Antibody substitutions against an SbsA Ig-like domain protein from Brachyspira

An arginine stood out on the surface of the target, an SbsA Ig-like domain-containing protein from Brachyspira. It lay on a strand beneath the third light-chain loop of the starting antibody Fv, among hydrophobic side chains, glutamates and a neighboring arginine. None of these binders was made or assayed, and all structures and binding effects are predictions.

Target sequence: MTKHINKIIILIVSVFILSCSNKVTNPGNKVTISKRKGTYEGIAIRPTFRMRIMFKLDDQANIIYLERSSGKPVITEDKKINISTDVYSIATEFSFVLESTTYTIQFNSDSEISGGKLLENNSSTGENNNYDLTKIE

Starting design: VH: QVQLQESGAEVMKPGASVKISCKATGYTFTNSDLEWVKQRPGHGLEWIGEIHLKKGYPYYNEKFKGKATFTADTSSNTAYMQLSSLTSEDSAVYYCARRNGSVFYWGQGTTLTVSS VL: DIELTQSPATLSVTPGDSVSLSCRASQSFRFSMHWYQQKSHESPRLLIKYYKRLASGIPSRFSGSGSGTDFTLSINSVETEDFGMYFCQQSLFFPFTFGGGTKLEIK

Here is the predicted structure of the unmutated complex.
Amino acid sequence: MTKHINKIIILIVSVFILSCSNKVTNPGNKVTISKRKGTYEGIAIRPTFRMRIMFKLDDQANIIYLERSSGKPVITEDKKINISTDVYSIATEFSFVLESTTYTIQFNSDSEISGGKLLENNSSTGENNNYDLTKIE
Amino acid sequence: QVQLQESGAEVMKPGASVKISCKATGYTFTNSDLEWVKQRPGHGLEWIGEIHLKKGYPYYNEKFKGKATFTADTSSNTAYMQLSSLTSEDSAVYYCARRNGSVFYWGQGTTLTVSS
Amino acid sequence: DIELTQSPATLSVTPGDSVSLSCRASQSFRFSMHWYQQKSHESPRLLIKYYKRLASGIPSRFSGSGSGTDFTLSINSVETEDFGMYFCQQSLFFPFTFGGGTKLEIK
Repeated sequence: MTKHINKIIILIVSVFILSCSNKVTNPGNKVTISKRKGTYEGIAIRPTFRMRIMFKLDDQANIIYLERSSGKPVITEDKKINISTDVYSIATEFSFVLESTTYTIQFNSDSEISGGKLLENNSSTGENNNYDLTKIE
Repeated sequence: QVQLQESGAEVMKPGASVKISCKATGYTFTNSDLEWVKQRPGHGLEWIGEIHLKKGYPYYNEKFKGKATFTADTSSNTAYMQLSSLTSEDSAVYYCARRNGSVFYWGQGTTLTVSS
Repeated sequence: DIELTQSPATLSVTPGDSVSLSCRASQSFRFSMHWYQQKSHESPRLLIKYYKRLASGIPSRFSGSGSGTDFTLSINSVETEDFGMYFCQQSLFFPFTFGGGTKLEIK
């Protein structure tokens, strides 16, 4: 019984999200997640410290590559993470989990393809980084 | 058109200091980090470091800490590198480069000769 | 520091030959490997970005490939304007590093 209720709740949330998106799906020149495909560079800048992250987003809203200057976590060609089941979503914030780390992408604009911010929170180590994102392709 | 124009060649004596400038045109200066690179025959290209122009934070290759100091004047779109306590090992061509993503776009270079 | 080892140090070729230049990294990474050309008395010029993408204005006889630790710059049918130095660069791990270069020279 709980499994069927959880499926219904997930479906209801998906339909509600789609309904909200449909209310916004005729905004003219709003940017869909599929159009944000490309390569992004994130830099976390502190007075004496730098951390870099690179990731690639495909046109199916998958993170297909992710690499940090400190190594882990990583995504290589044999792994990908979908961040939106709706490739026409015009949301500007998306989250995903990779290993013990939660990533939140915050795009700057819903009407232009531009950079944004990336939040990185590792629940196992307590490591937190805020990256300024630049879309490099 | 994006351009980086470095200051002219310098001839200096050991122990002196020199300040090399890098003036940017054709893009929003603070939207890219600015890189500095040293080239000597037999030593190839060495990354000296970068300055994050929006926040003004320099970041140095450990090899060049104490040798190089980065500053910038955002009102004139000009970055500077000062090299201190010059020795003959500092004789090189010095490039500034803007970094877009992880890719460098280079200035024309400044030749520094340190001789007694 | 990430070491980039370029080989060969010198390639002597005749115009029209096809060549491959190697860059091997001491640590695996995928994306932020770039290739620059430097002709005598000039600054480096971007050829290949992100290991495989041809930079704007670069002839299609240039191409890049690789993954992990092994990266290759290929030139199909070398032209006389192609002679000079070629450097690989990684720009993910601090400090950023360059290969020692490959000199492409006329035979």

Numbering runs sequentially along each chain. Antibody residues are marked heavy or light, and unmarked residues, such as that central R52, belong to the target. Each variant was built on and compared with the best so far, called the working design.

The first variant was heavy H52Y, at a CDR-H2 histidine that rested against I45. With this substitution, the predicted hold on the target loosened. No reliable pose emerged, so the contacts offer no explanation, though tyrosine may have been too long for the space.

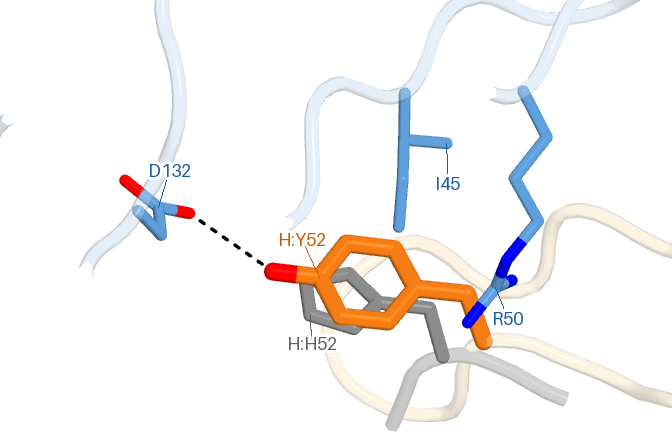
Heavy H52Y near I45, R50 and D132, with the old side chain gray, the new one orange and target residues blue. Each close-up shows one of several predicted models, with close polar atoms joined by dashes; the text follows the consensus of the predictions, so the two can differ.

Light S32R replaced a CDR-L1 serine that grazed M54. Against the working design, it likely lost on binding by a wide margin. The pose was again uncertain, and crowding by the long arginine is only a guess.

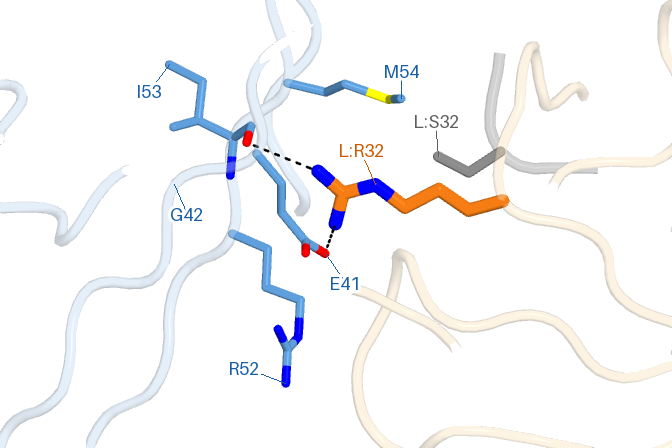
Light S32R with E41, R52 and M54.

Heavy D33S changed a CDR-H1 aspartate that just reached I43. It was likely beneficial for binding and was carried forward. The serine brushed I45, and heavy N31 gained a hydrogen bond to D132. Removing a charge beside two isoleucines probably helped, since carboxylates are costly to shield from water.

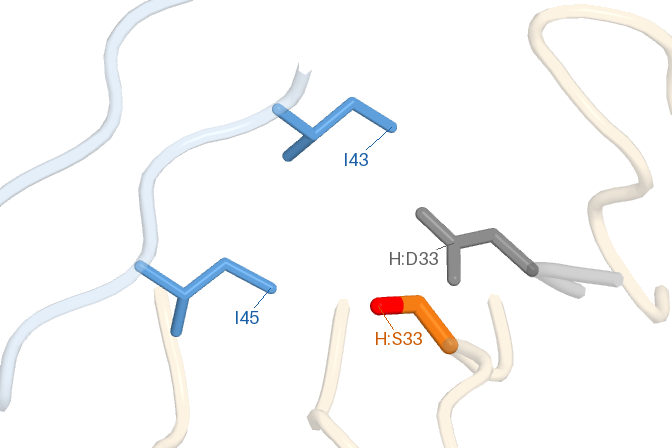
Heavy D33S with I43 and I45.

Heavy S102A + light R53T altered a CDR-H3 serine with a backbone hydrogen bond to E41 and a CDR-L2 arginine salt-bridged to E137. The binder showed a predicted gain in affinity, and both substitutions were kept. The alanine retained the backbone bond, while the threonine made no lasting contact. Light K52 took over the bridge to E137, light Y50 met and hydrogen-bonded to E41, and the heavy N31 bond disappeared. The rearrangement may explain the gain, but this variant could not apportion credit.

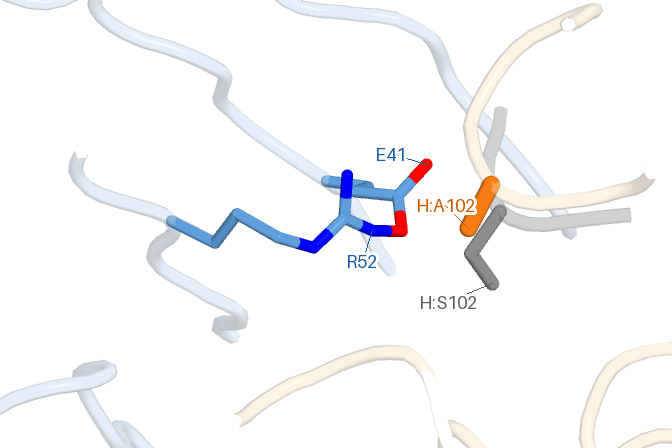
Heavy S102A with E41 and R52.

Heavy Y57L + light T53E replaced that idle threonine and a CDR-H2 tyrosine that lay across I45, R46 and P47, with a backbone hydrogen bond to R50. The pair tended to worsen computed binding. Leucine kept I45 and the backbone bond but lost R46 and P47. The glutamate sat near the like-charged E137, and the light K52 bridge and the contacts between light Y50 and E41 vanished. Reduced coverage or repulsion could each have contributed.

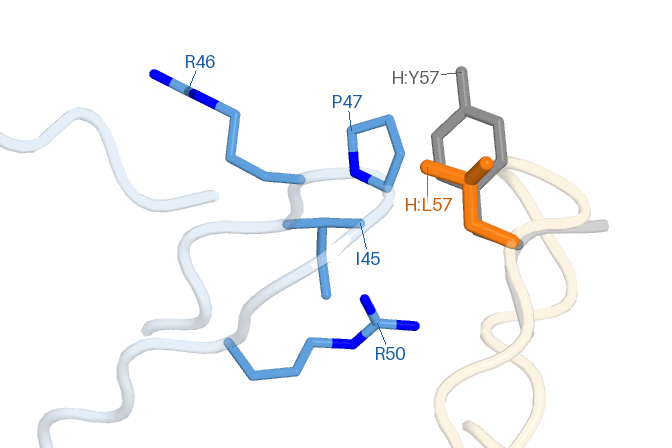
Heavy Y57L with I45, R46, P47 and R50, the old binder overlaid on the new pose.

Light S32F changed the serine now lying at the edge of E41 and M54. The modelled grip on the target loosened sharply. Phenylalanine reached M54 and I136, but light Y50 lost its bond to E41 and light R30 its salt bridge to E77. The ring seemed to gain hydrophobic contact by displacing its neighbors.

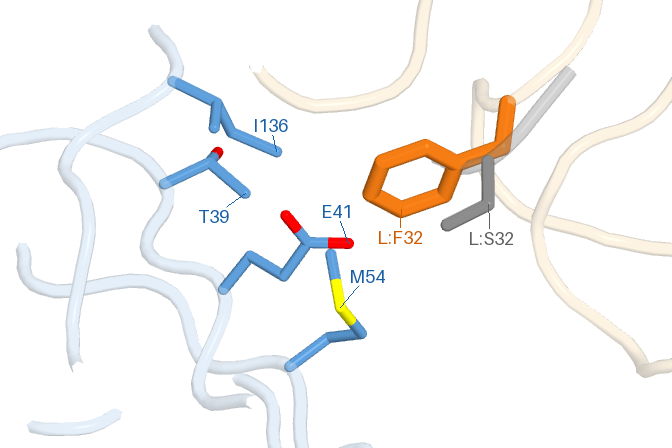
Light S32F with T39, E41, M54 and I136.

Light S32R was then tried in the updated background, where the serine still skimmed E41 and M54. It likely lost to the working design on binding. Arginine formed a salt bridge with E41 and leaned on M54, but came close to R52, while light R30 left Y65. Bulk and charge repulsion plausibly outweighed the new bridge.

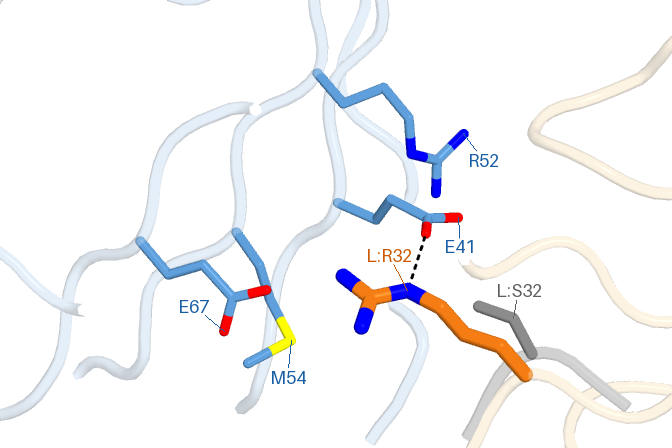
Light S32R with E41, R52, M54 and E67, the old binder overlaid on the new pose.

Heavy Y57T, made alone, removed the ring spanning I45, R46 and P47. It was likely very detrimental to binding. No dependable pose was obtained, but a short, branched threonine presumably could not cover the same stretch.

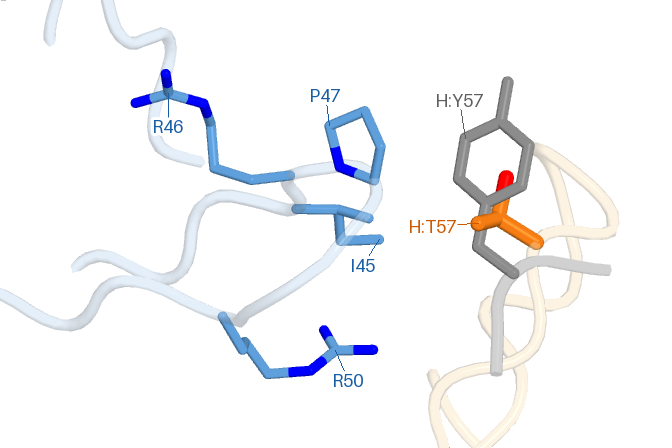
Heavy Y57T with I45, R46, P47 and R50.

Light L92F changed a CDR-L3 leucine that rested on E67. Predicted affinity rose greatly, and this variant became the working design. Phenylalanine contacted R52, I53, R68 and S69. Light R30 gained a salt bridge to E67, and light F31 exchanged Y65 for I136, although light F96 drew back from R52. The flat ring probably fitted between the target's strands better than leucine, while leaving E67 available to an arginine partner.

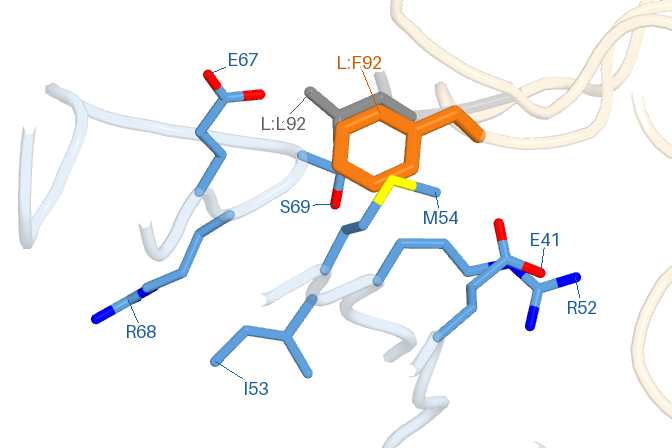
Light L92F with R52, I53, E67, R68 and S69.

Heavy Y57G + light S91K replaced the tyrosine over I45, R46 and P47 and a serine with a backbone hydrogen bond to R52. Together they worsened computed binding considerably. Both positions kept their backbone bonds, but the ring's contacts were gone, as was a backbone bond from heavy G101 to R52. The missing ring fitted the other results at heavy 57, though a lysine near R52 may also have cost something.

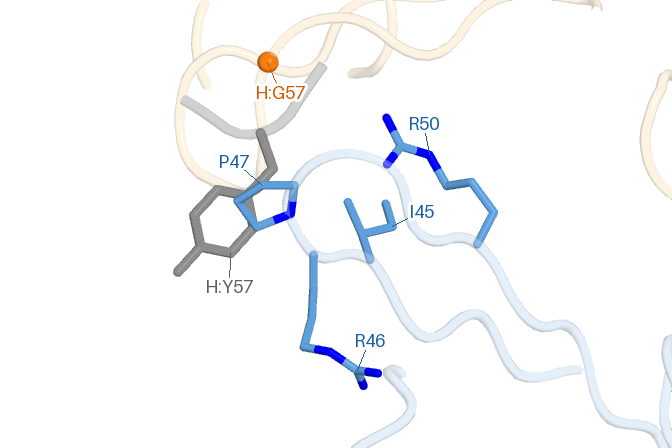
Heavy Y57G with I45, R46, P47 and R50.

Light F31T + light F92I exchanged two rings, the first covering T39, M54, I136 and E137 and the second R52, I53, R68 and S69. The predicted hold loosened. Threonine only grazed M54 and E137, and isoleucine retained R52 alone. The smaller side chains apparently left too much surface uncovered, although their separate costs were unknown.

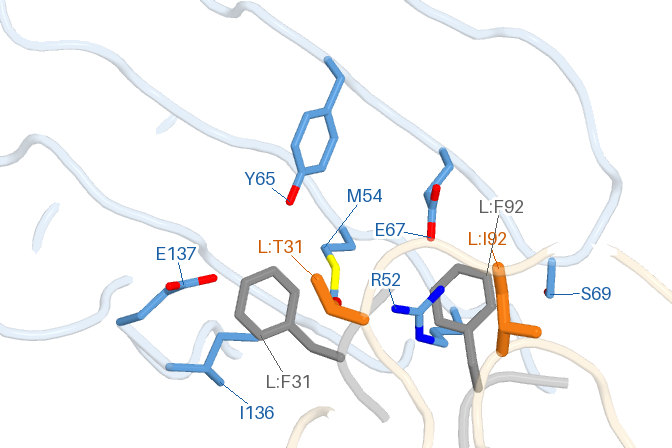
Light F92I and light F31T with R52, M54, S69, I136 and E137.

Light R30Y + light Y50N changed an arginine that lay along M54 and Y65 and bridged to E67 and E77, and a tyrosine that bonded to E41 and touched I136. Against the working design, the pair likely lost heavily on binding. The new tyrosine kept only Y65, and the asparagine only I136. Losing the partners for these glutamates was a plausible cause, with neither substitution isolated.

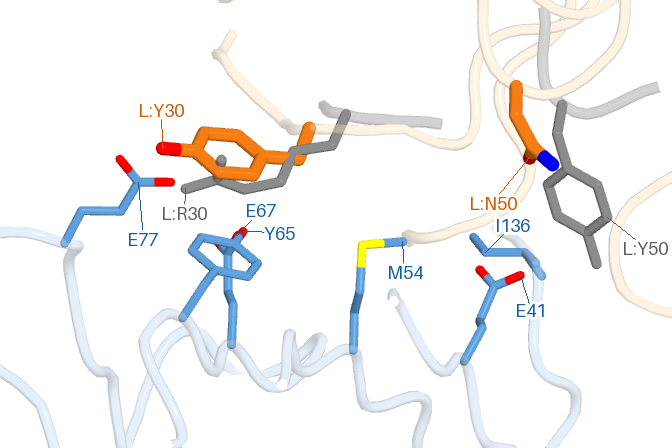
Light R30Y and light Y50N with E41, Y65, E67, E77 and I136.

Heavy A102S restored the original serine where alanine lightly touched E41 and R52. It was likely neutral for binding and was not kept. Serine hydrogen-bonded to E41, perhaps only replacing a bond to water. The tie hinted that light R53T had driven the earlier paired gain, though the background had since changed.

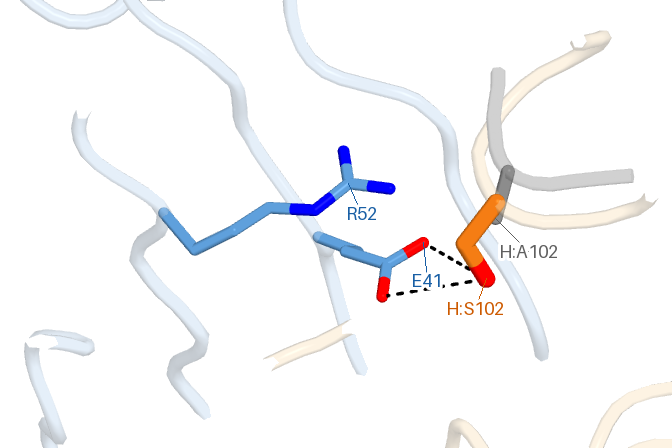
Heavy A102S with E41 and R52.

Heavy R99V + light F92Y replaced a CDR-H3 arginine near the like-charged R52 and the phenylalanine spanning R52, I53, R68 and S69. A large loss in affinity was predicted. Valine made no stable contact. Tyrosine stayed on R52 and hydrogen-bonded to its backbone and to E67, but left the other residues, and light R30 lost its bridge to E67. The hydroxyl may have redirected the ring and competed for that glutamate, though the valine could share the blame.

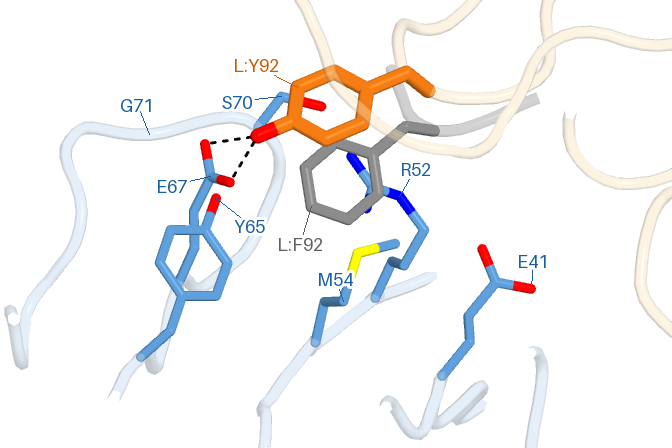
Light F92Y with E41, R52, M54 and E67.

Light F96Q changed a CDR-L3 phenylalanine that by now only brushed R52. It tended to leave computed binding alone, and the working design stood. Glutamine made no persistent contact, suggesting that this ring had been contributing little.

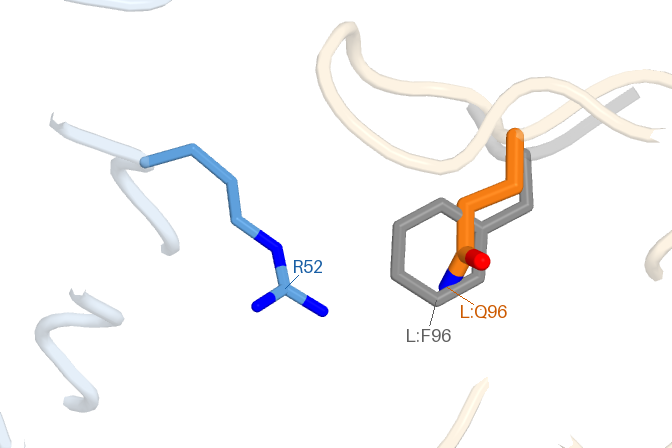
Light F96Q with R52.

Light S32D replaced the serine, which in this background hydrogen-bonded to E41. The predicted hold was essentially unchanged, and the serine stayed. Aspartate sat near the like-charged E41, and light Y50 lost its bond there. The contacts did not explain the tie, but the small size of aspartate may have made it tolerable.

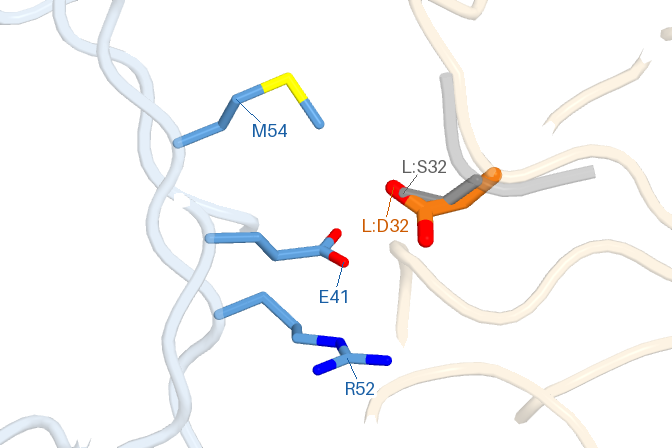
Light S32D with E41, R52 and M54.

Light S32Y replaced the same E41-bonded serine. It likely lost badly to the working design on binding. Tyrosine kept a hydrogen bond to E41 and pressed against E41, R52 and M54, while light F94 lost contact with M51. Every bulky residue tried here had fared worse, which pointed to limited room, whatever contacts were added.

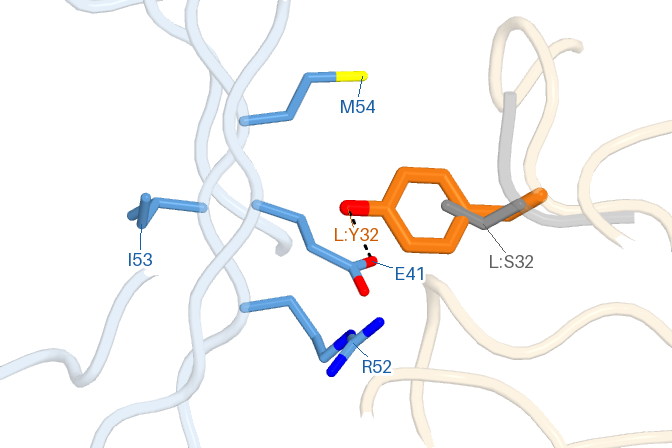
Light S32Y with E41, R52, I53 and M54.

The best design overall carried heavy D33S + heavy S102A + light R53T + light L92F. It had a confidently modelled interface and was predicted to bind far better than the start.

Final design: VH: QVQLQESGAEVMKPGASVKISCKATGYTFTNSSLEWVKQRPGHGLEWIGEIHLKKGYPYYNEKFKGKATFTADTSSNTAYMQLSSLTSEDSAVYYCARRNGAVFYWGQGTTLTVSS VL: DIELTQSPATLSVTPGDSVSLSCRASQSFRFSMHWYQQKSHESPRLLIKYYKTLASGIPSRFSGSGSGTDFTLSINSVETEDFGMYFCQQSFFFPFTFGGGTKLEIK

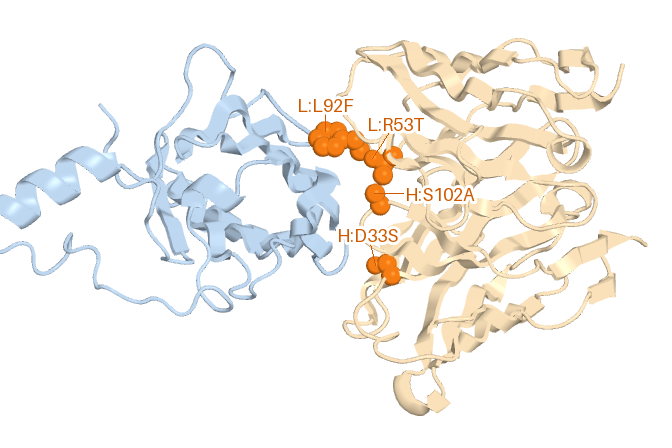
The final complex, with the target pale blue, the binder pale orange and side chains that differ from the start as orange spheres.

The predictions favored aromatic coverage on both sides of R52, with phenylalanine at light 92 against R52 through S69 and tyrosine at heavy 57 across I45 through P47. They also supported keeping heavy H52 on I45 and, from paired substitutions only, light F31 over M54 and I136, light R30 at E67 and E77, and light Y50 at E41. Heavy E50 paired with R50, light K52 paired with E137, and light F94 lay over R50 through R52, but none was varied.

Small residues were favored at light 32 and a neutral serine at heavy 33, while heavy 102 accepted alanine or serine and light 96 tolerated glutamine. The predictions argued against bulk at light 32 and smaller residues at heavy 57. Less certainly, they disfavored tyrosine or isoleucine at light 92 and a negative charge at light 53, beside E137.